# Exploring a nanobody interface with a bacterial DUF211 protein

The surface this nanobody covers on its target, a bacterial DUF211 domain-containing protein, consists of two helical stretches and neighboring loop residues. It mixes charged side chains with small polar and hydrophobic ones.

Target sequence: MESVKRVVLDVLKPHQPNALEFSKAIAEVGNDYRVKLTVVEVDENTETLQIEIIGSSIDFEAVQATITSLGGSLHSIDEVEVLSEEDTE

Starting nanobody: QLQLVESGGGLVQPGGSLRLSCEASGFTSDKRNNYWYRQAPGKQRELVAFILLKGTTDYADSVKGRFTISRDNAKNTVYLQMNSLRPEDTAIYYCVTLDLGSGSAPLYWGKGTPVTVSS

Computed backbone of the complex, before any changes:
């Protein structure tokens, strides 16, 4: 079985919650997620973000739902790394 | 049947307090993020407060220091304590739950409870 180890997302976020709280919410989806959020552009009402998530098995649907629950919107998946589950047993 | 039922809204004078409750039923796990949103007439809905699965909380700047979100897992209930209420807090308040225990991570919305702050 394959597991997602890394994704890079292009996300549009409202100004609230701030980048720190937005990052914490995503990291709390998993037990071992490492989240790096880069603000690419700031407009009057929104911020364009690049979000890198690293983990042993990233639950993309939960990440996407978390982004949406905070008022964000996922524009694209820019990078994905997947690994066979044999290495995680 | 999965349900979120808000209660505790009503009419209150400026400076007063209300406590909103959101009772969840039909969920099979306790892996949930909980949110309060509000929408005033003619405005877009606004995230007011949240409490994440692991207990992290945050608030909109407009309500920090006046509102407190809390959760009682034994009762499957989320609360929003609203103190020092102002006329601009007038809105329909929605309880929102993200079910992280489901494979699709669905987002559920309550029907809302109206809050009016007016003399």
């Amino acid at each position: 079985m394959e597991s997602v180890k890394r994704v890079v997302l292009d996300v549009l976020k409202p100004h609230q919650p701030n980048a720190l709280e937005f990052s914490k919410a995503i990291a709390e989806v998993g037990n071992d997620y490492r989240v790096k959020l880069t603000v690419v552009e700031v407009d009057e009402n929104t911020e364009t973000l690049q979000i890198e998530i690293i983990g042993s098995s990233i639950d993309f649907e939960a990440v996407q739902a978390t982004i949406t629950s905070l008022g964000g919107s996922l524009h694209s998946i820019d990078e994905v790394e997947v690994l066979s589950e044999e290495d995680t047993e | 049947q999965l349900q979120l039922v808000e209660s505790g809204g009503g009419l209150v004078q400026p400076g007063g307090s209300l406590r909103l409750s959101c009772e969840a039923s039909g969920f099979t796990s306790d892996k949930r993020n909980n949110y309060w949103y509000r929408q005033a007439p003619g405005k877009q809905r606004e995230l007011v407060a949240f409490i994440l699965l692991k207990g992290t909380t945050d608030y909109a700047d407009s309500v920090k220091g006046r509102f407190t979100i809390s959760r009682d897992n034994a009762k499957n209930t989320v609360y929003l304590q609203m103190n020092s209420l102002r006329p601009e807090d007038t809105a329909i308040y929605y309880c929102v739950t993200l079910d992280l225990g489901s494979g699709s991570a669905p987002l559920y919305w309550g029907k809302g409870t109206p809050v009016t702050v007016s003399s």

Every structure and every effect on binding described here comes from computation, and none from an experiment. Residues are numbered sequentially along each chain, without an antibody numbering scheme. Each step makes a mutation in the reference, the best design so far, and is compared with it.

## D58R

Binder D58, in CDR2, lies against target E21, bringing like charges together. What happens if it becomes arginine?

Predicted affinity falls sharply, and the starting design remains the reference. The variant cannot be placed on the target with confidence. Opposite charges could attract, but arginine may simply be too large for this spot.

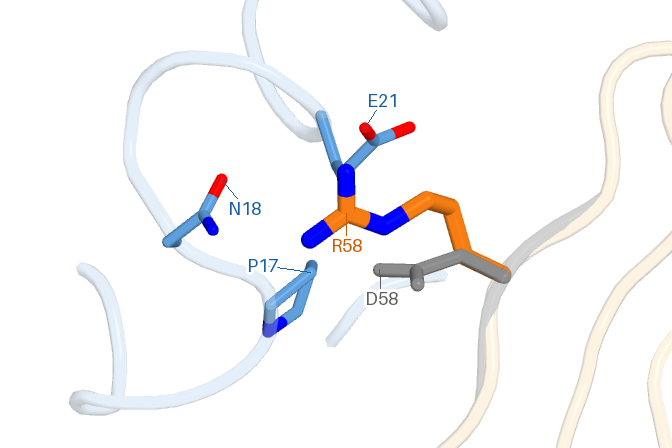
D58R, laid onto the earlier design's pose, with the old side chain gray, the new one orange, and target P17, N18 and E21 blue. The close-ups each come from a single predicted structure, whose polar contacts are dashed; the description keeps to bonds found in a majority of the models.

## L107D

In CDR3, binder L107 rests on target S69. How does aspartate fare there?

It scores far below the reference and is dropped. No reliable binding arrangement emerges. Although aspartate can hydrogen bond with serine, losing leucine's packing and drawing a charge out of water probably cost more than such a bond could return.

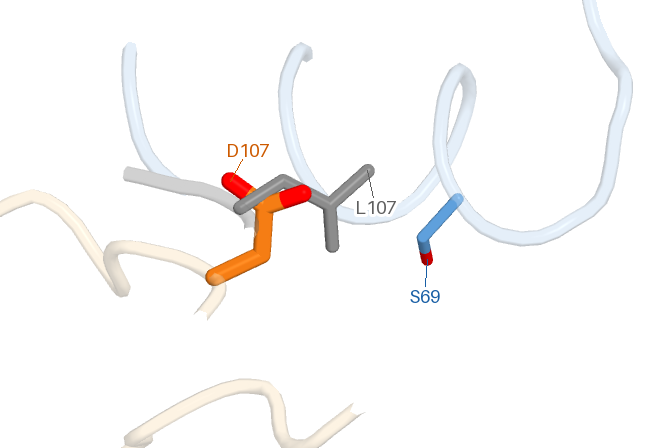
L107D beside target S69.

## F50H

The ring of binder F50, in CDR2, contacts target P17 and L70. What does a more polar histidine ring do?

Predicted affinity is essentially unchanged, so phenylalanine stays. Histidine only grazes L70, which suggests that phenylalanine's particular contacts are not essential in this design.

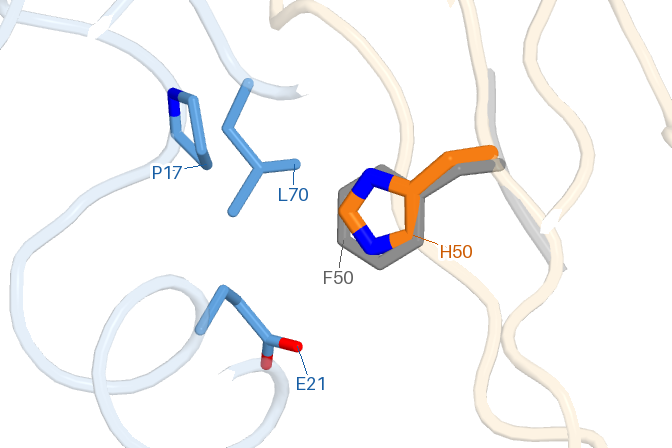
F50H with target P17, E21 and L70.

## D58S

What if serine replaces binder D58, the acid lying against target E21?

The variant is a better predicted binder and becomes the reference. S58 stays in contact with E21 and forms a hydrogen bond to it. The likely benefit is that a small, neutral hydroxyl relieves the charge repulsion and partners the glutamate without needing extra room.

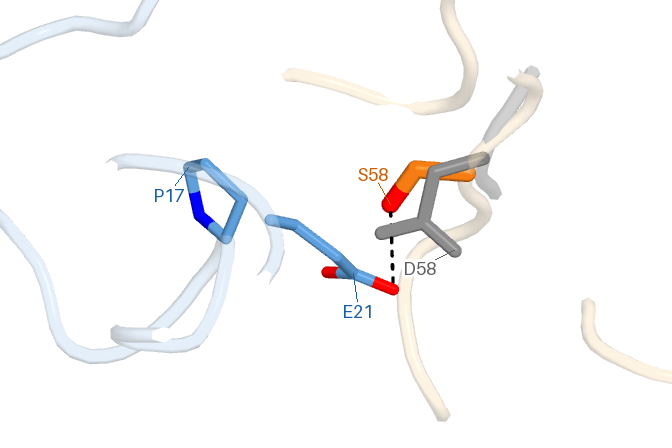
D58S near target P17 and E21.

## F50D

Binder F50 meets the nonpolar side chains of target P17 and L70. How does the design respond to aspartate here?

Predicted affinity drops steeply, and the mutation is discarded. D50 makes only glancing contact with L70, and binder L47 loses its hold on P17. Since histidine gives up similar packing with little effect, the charge is the likelier problem, sitting by a hydrophobic patch and near target E21.

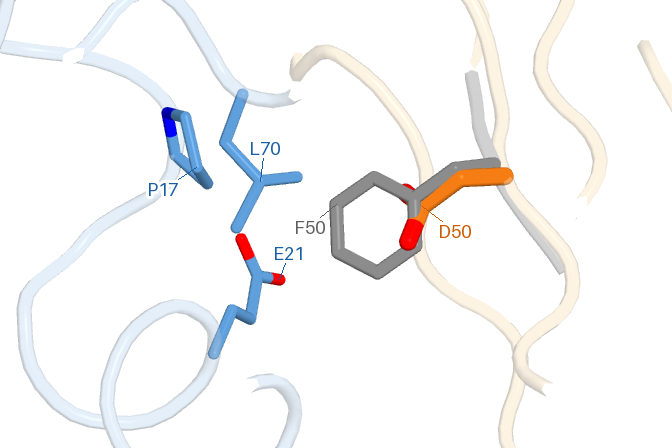
F50D with target P17, E21 and L70.

## G101R

Binder G101, in CDR3, has no consistent contact with the target. What comes of giving it an arginine side chain?

The variant is inferior by the score, so glycine stays. Arginine finds no lasting partner either, and the contacts do not explain the decline. The loop may depend on glycine's backbone freedom.

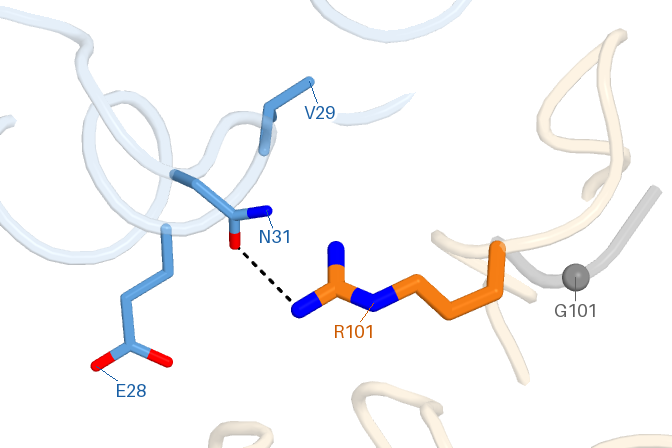
G101R with target E28, V29 and N31.

## T28I

Binder T28, in CDR1, does not engage the target. Does it matter if isoleucine takes its place?

Predicted affinity rises, and the reference now carries T28I/D58S. Isoleucine also stays clear of the target, so no direct interaction accounts for the gain. An effect on the shape of CDR1 is one possibility.

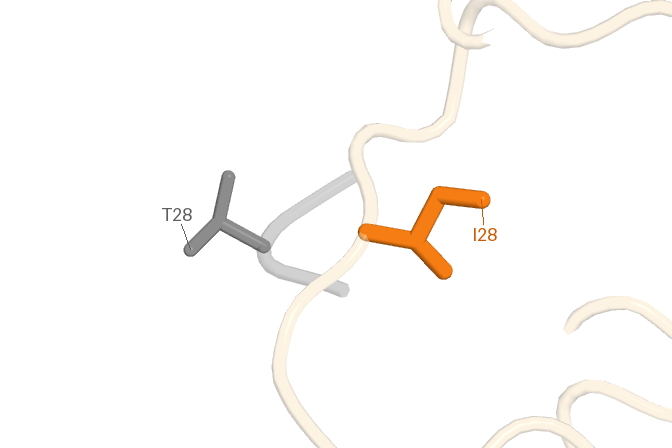
T28I, with no target residue close enough to be drawn.

## N33F

Binder N33, also in CDR1, lacks a regular partner on the target. What does phenylalanine change?

The variant scores about level with the reference and is not kept. F33 reaches target A25, E28 and T66. Binder L52 gains contact with target K24, and binder L53 gains a backbone hydrogen bond to E28, while binder T56 loses its bond to E28. These changes may offset one another: a more extensive interface need not score higher.

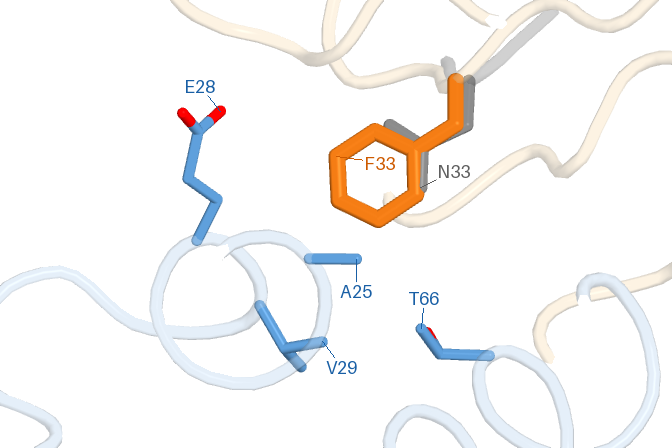
N33F with target A25, E28, V29 and T66.

## P106Q

Binder P106 sits in CDR3 without any persistent target contact. What is the effect of glutamine?

It is expected neither to help nor to hurt appreciably, and proline remains. Glutamine does not engage the target either. The loop apparently can do without proline's rigidity at this position.

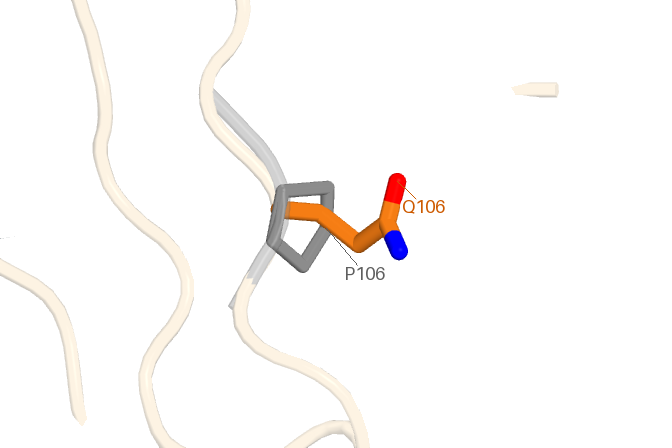
P106Q, with no target residue near enough to appear.

## L100K

In the current reference, binder L100 of CDR3 leans on target A62. How does lysine compare?

This is a much poorer predicted binder, and it is set aside. Its position on the target is too uncertain to assign contacts. Lysine has a long hydrocarbon stem, but its flexibility and charged tip probably make it a poor substitute for leucine against alanine.

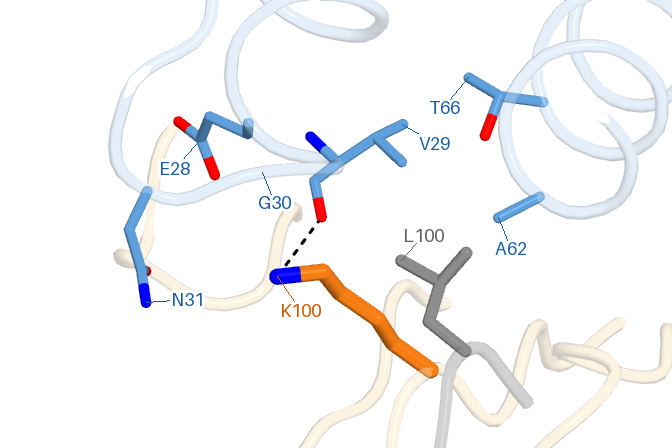
L100K with target E28, V29, G30, N31, A62 and T66.

## L52F

Binder L52, in CDR2, fits against target A25 and E28. What follows when it grows into phenylalanine?

The variant scores below the reference, so leucine is retained. F52 keeps those contacts and extends to target T66 and L70, while binder K54 gains a hydrogen bond to the backbone of target G30. These additions do not explain the decline, though the larger, stiffer ring may fit with some strain.

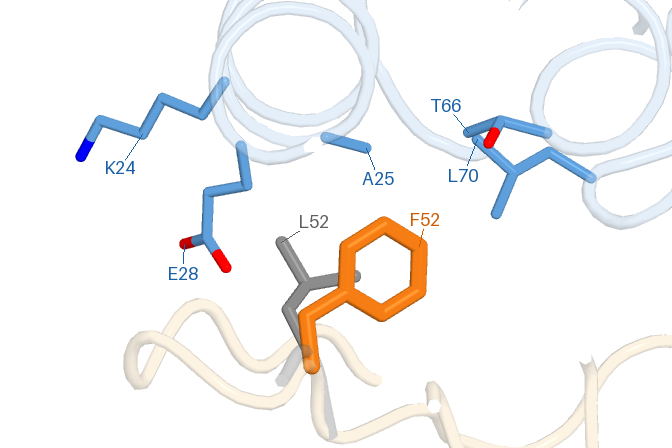
L52F among target K24, A25, E28, T66 and L70.

## L100S

What happens when binder L100, which touches target A62, is shortened to serine?

Predicted affinity falls a long way, and the reference stands. S100 no longer holds contact with the target, and binder framework residue D61 stops packing against target Q16. With both lysine and serine faring badly, leucine's hydrophobic bulk seems important, whether for covering A62 or for supporting CDR3.

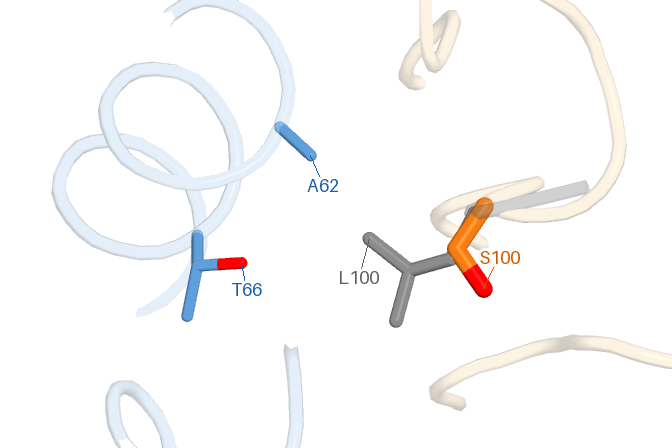
L100S with target A62 and T66.

## K54N

Binder K54, in CDR2, lies along target E28 and hydrogen bonds to it through the binder's backbone. How does asparagine perform?

The mutation is expected to hurt binding and is not carried forward. The backbone bond survives, but the packing against E28 disappears. Binder L53 gains a backbone bond to E28 as binder T56 loses its bond to that residue. Lysine's length and positive charge plausibly suit the glutamate better.

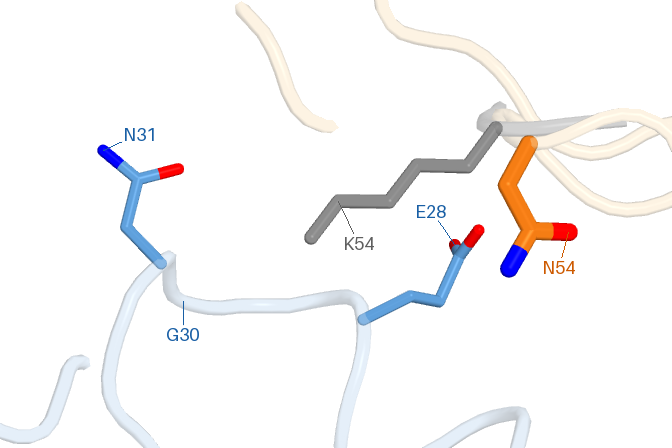
K54N with target E28, G30 and N31.

## L98N

Binder L98, in CDR3, covers target A65 and T66. What does asparagine, similar in size but polar, do in its place?

It is far inferior by the score, and leucine stays. N98 merely brushes target A65, T66 and S69, and binder D61 loses both its packing and its backbone hydrogen bond with target Q16. The methyl groups of A65 and T66 likely favor a nonpolar partner, and the changes at D61 hint that the whole binder shifts.

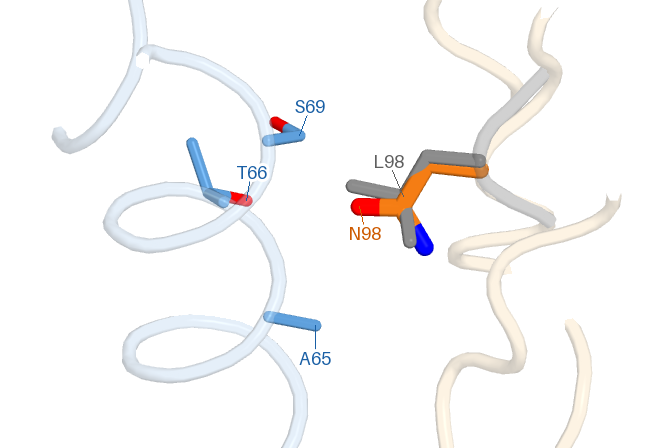
L98N facing target A65, T66 and S69.

## S58H

Binder S58 touches target E21 and hydrogen bonds to it. What is the result of putting histidine here?

The design becomes a far poorer predicted binder, so serine is kept. H58 contacts target P17 and E21 but lacks the hydrogen bond, and binder Y35 and L47 both lose contact with target L70. As may be the case with arginine, a large side chain here seems to disturb how the binder sits.

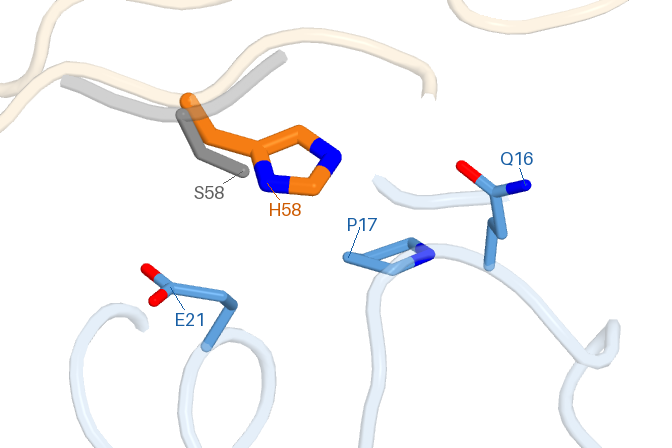
S58H with target Q16, P17 and E21.

## S58D

With I28 now in the binder, what if S58, hydrogen bonded to target E21, returns to the original aspartate?

Predicted affinity falls, and the reference keeps serine. D58 still touches E21, but a close pair of negative charges replaces the hydrogen bond. This supports the repulsion explanation, since serine scores above aspartate with either threonine or isoleucine at binder position 28.

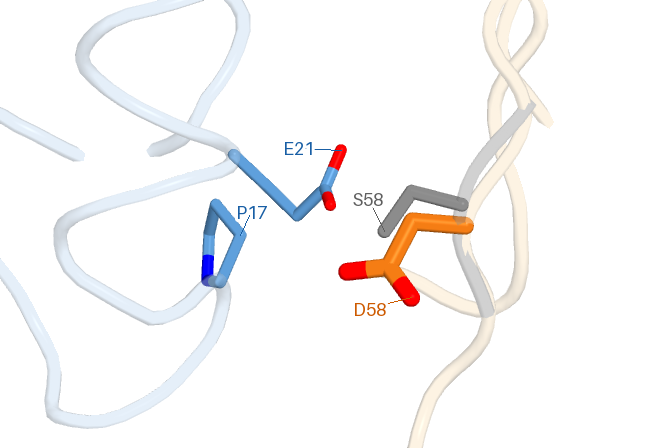
S58D near target P17 and E21.

## F50L

Binder F50 presses against target P17 and L70. How does leucine, nonpolar but smaller, compare with the ring?

It scores above the reference and is adopted. L50 keeps the P17 contact and gives up L70. Binder L52 and T56 now reach target K24, and binder L53 gains a backbone hydrogen bond to target E28. In exchange, binder L47 leaves L70, T56 loses its bond to E28, and binder D61 loses its backbone bond to target Q16. Leucine may let CDR2 settle more comfortably on the helix while keeping a nonpolar surface against P17.

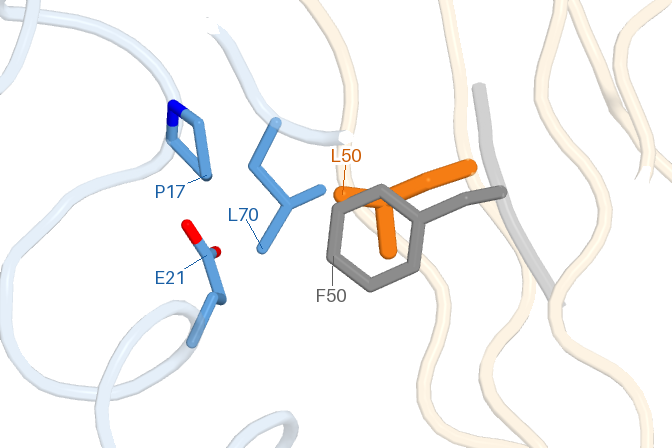
F50L with target P17, E21 and L70.

## T28I/F50L/D58S

The best design overall carries T28I/F50L/D58S. It is a far better predicted binder than the starting nanobody, and its interface is modelled with confidence.

Final sequence: QLQLVESGGGLVQPGGSLRLSCEASGFISDKRNNYWYRQAPGKQRELVALILLKGTTSYADSVKGRFTISRDNAKNTVYLQMNSLRPEDTAIYYCVTLDLGSGSAPLYWGKGTPVTVSS

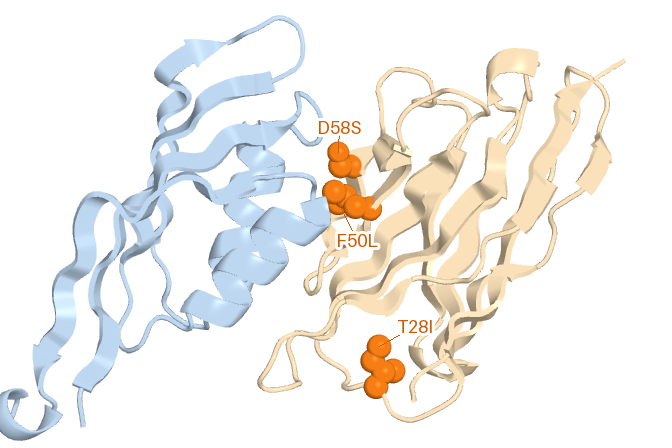
The whole final complex, with the target pale blue, the binder pale orange, and the side chains of T28I/F50L/D58S as orange spheres.

## What this target wants from a binder

Along the target helix bearing A62, A65, T66 and S69, the predictions favor hydrophobic CDR3 side chains. Every polar or charged replacement tried at binder L98, L100 or L107 is strongly disfavored, although L100 is not among the final design's contacts. Binder Y35 and Y37 hydrogen bond to target S69, and binder A105 touches target A62, but these positions are untested.

Across target P17 and the helix bearing E21, K24, A25 and E28, the predictions favor a closely fitted CDR2. Binder position 58 does best with a small, neutral hydrogen bond donor. Leucine is preferred to phenylalanine at binder positions 50 and 52, and lysine to asparagine at 54. Away from the interface, isoleucine is favored at binder position 28 for reasons the contacts do not reveal.

The predictions argue against acidic side chains at binder positions 50 and 58, bulky ones at 58, and arginine in place of binder G101. They also give no reason to add aromatic rings merely to touch more of the target, since the extra reach at binder positions 33 and 52 brings no gain in predicted affinity.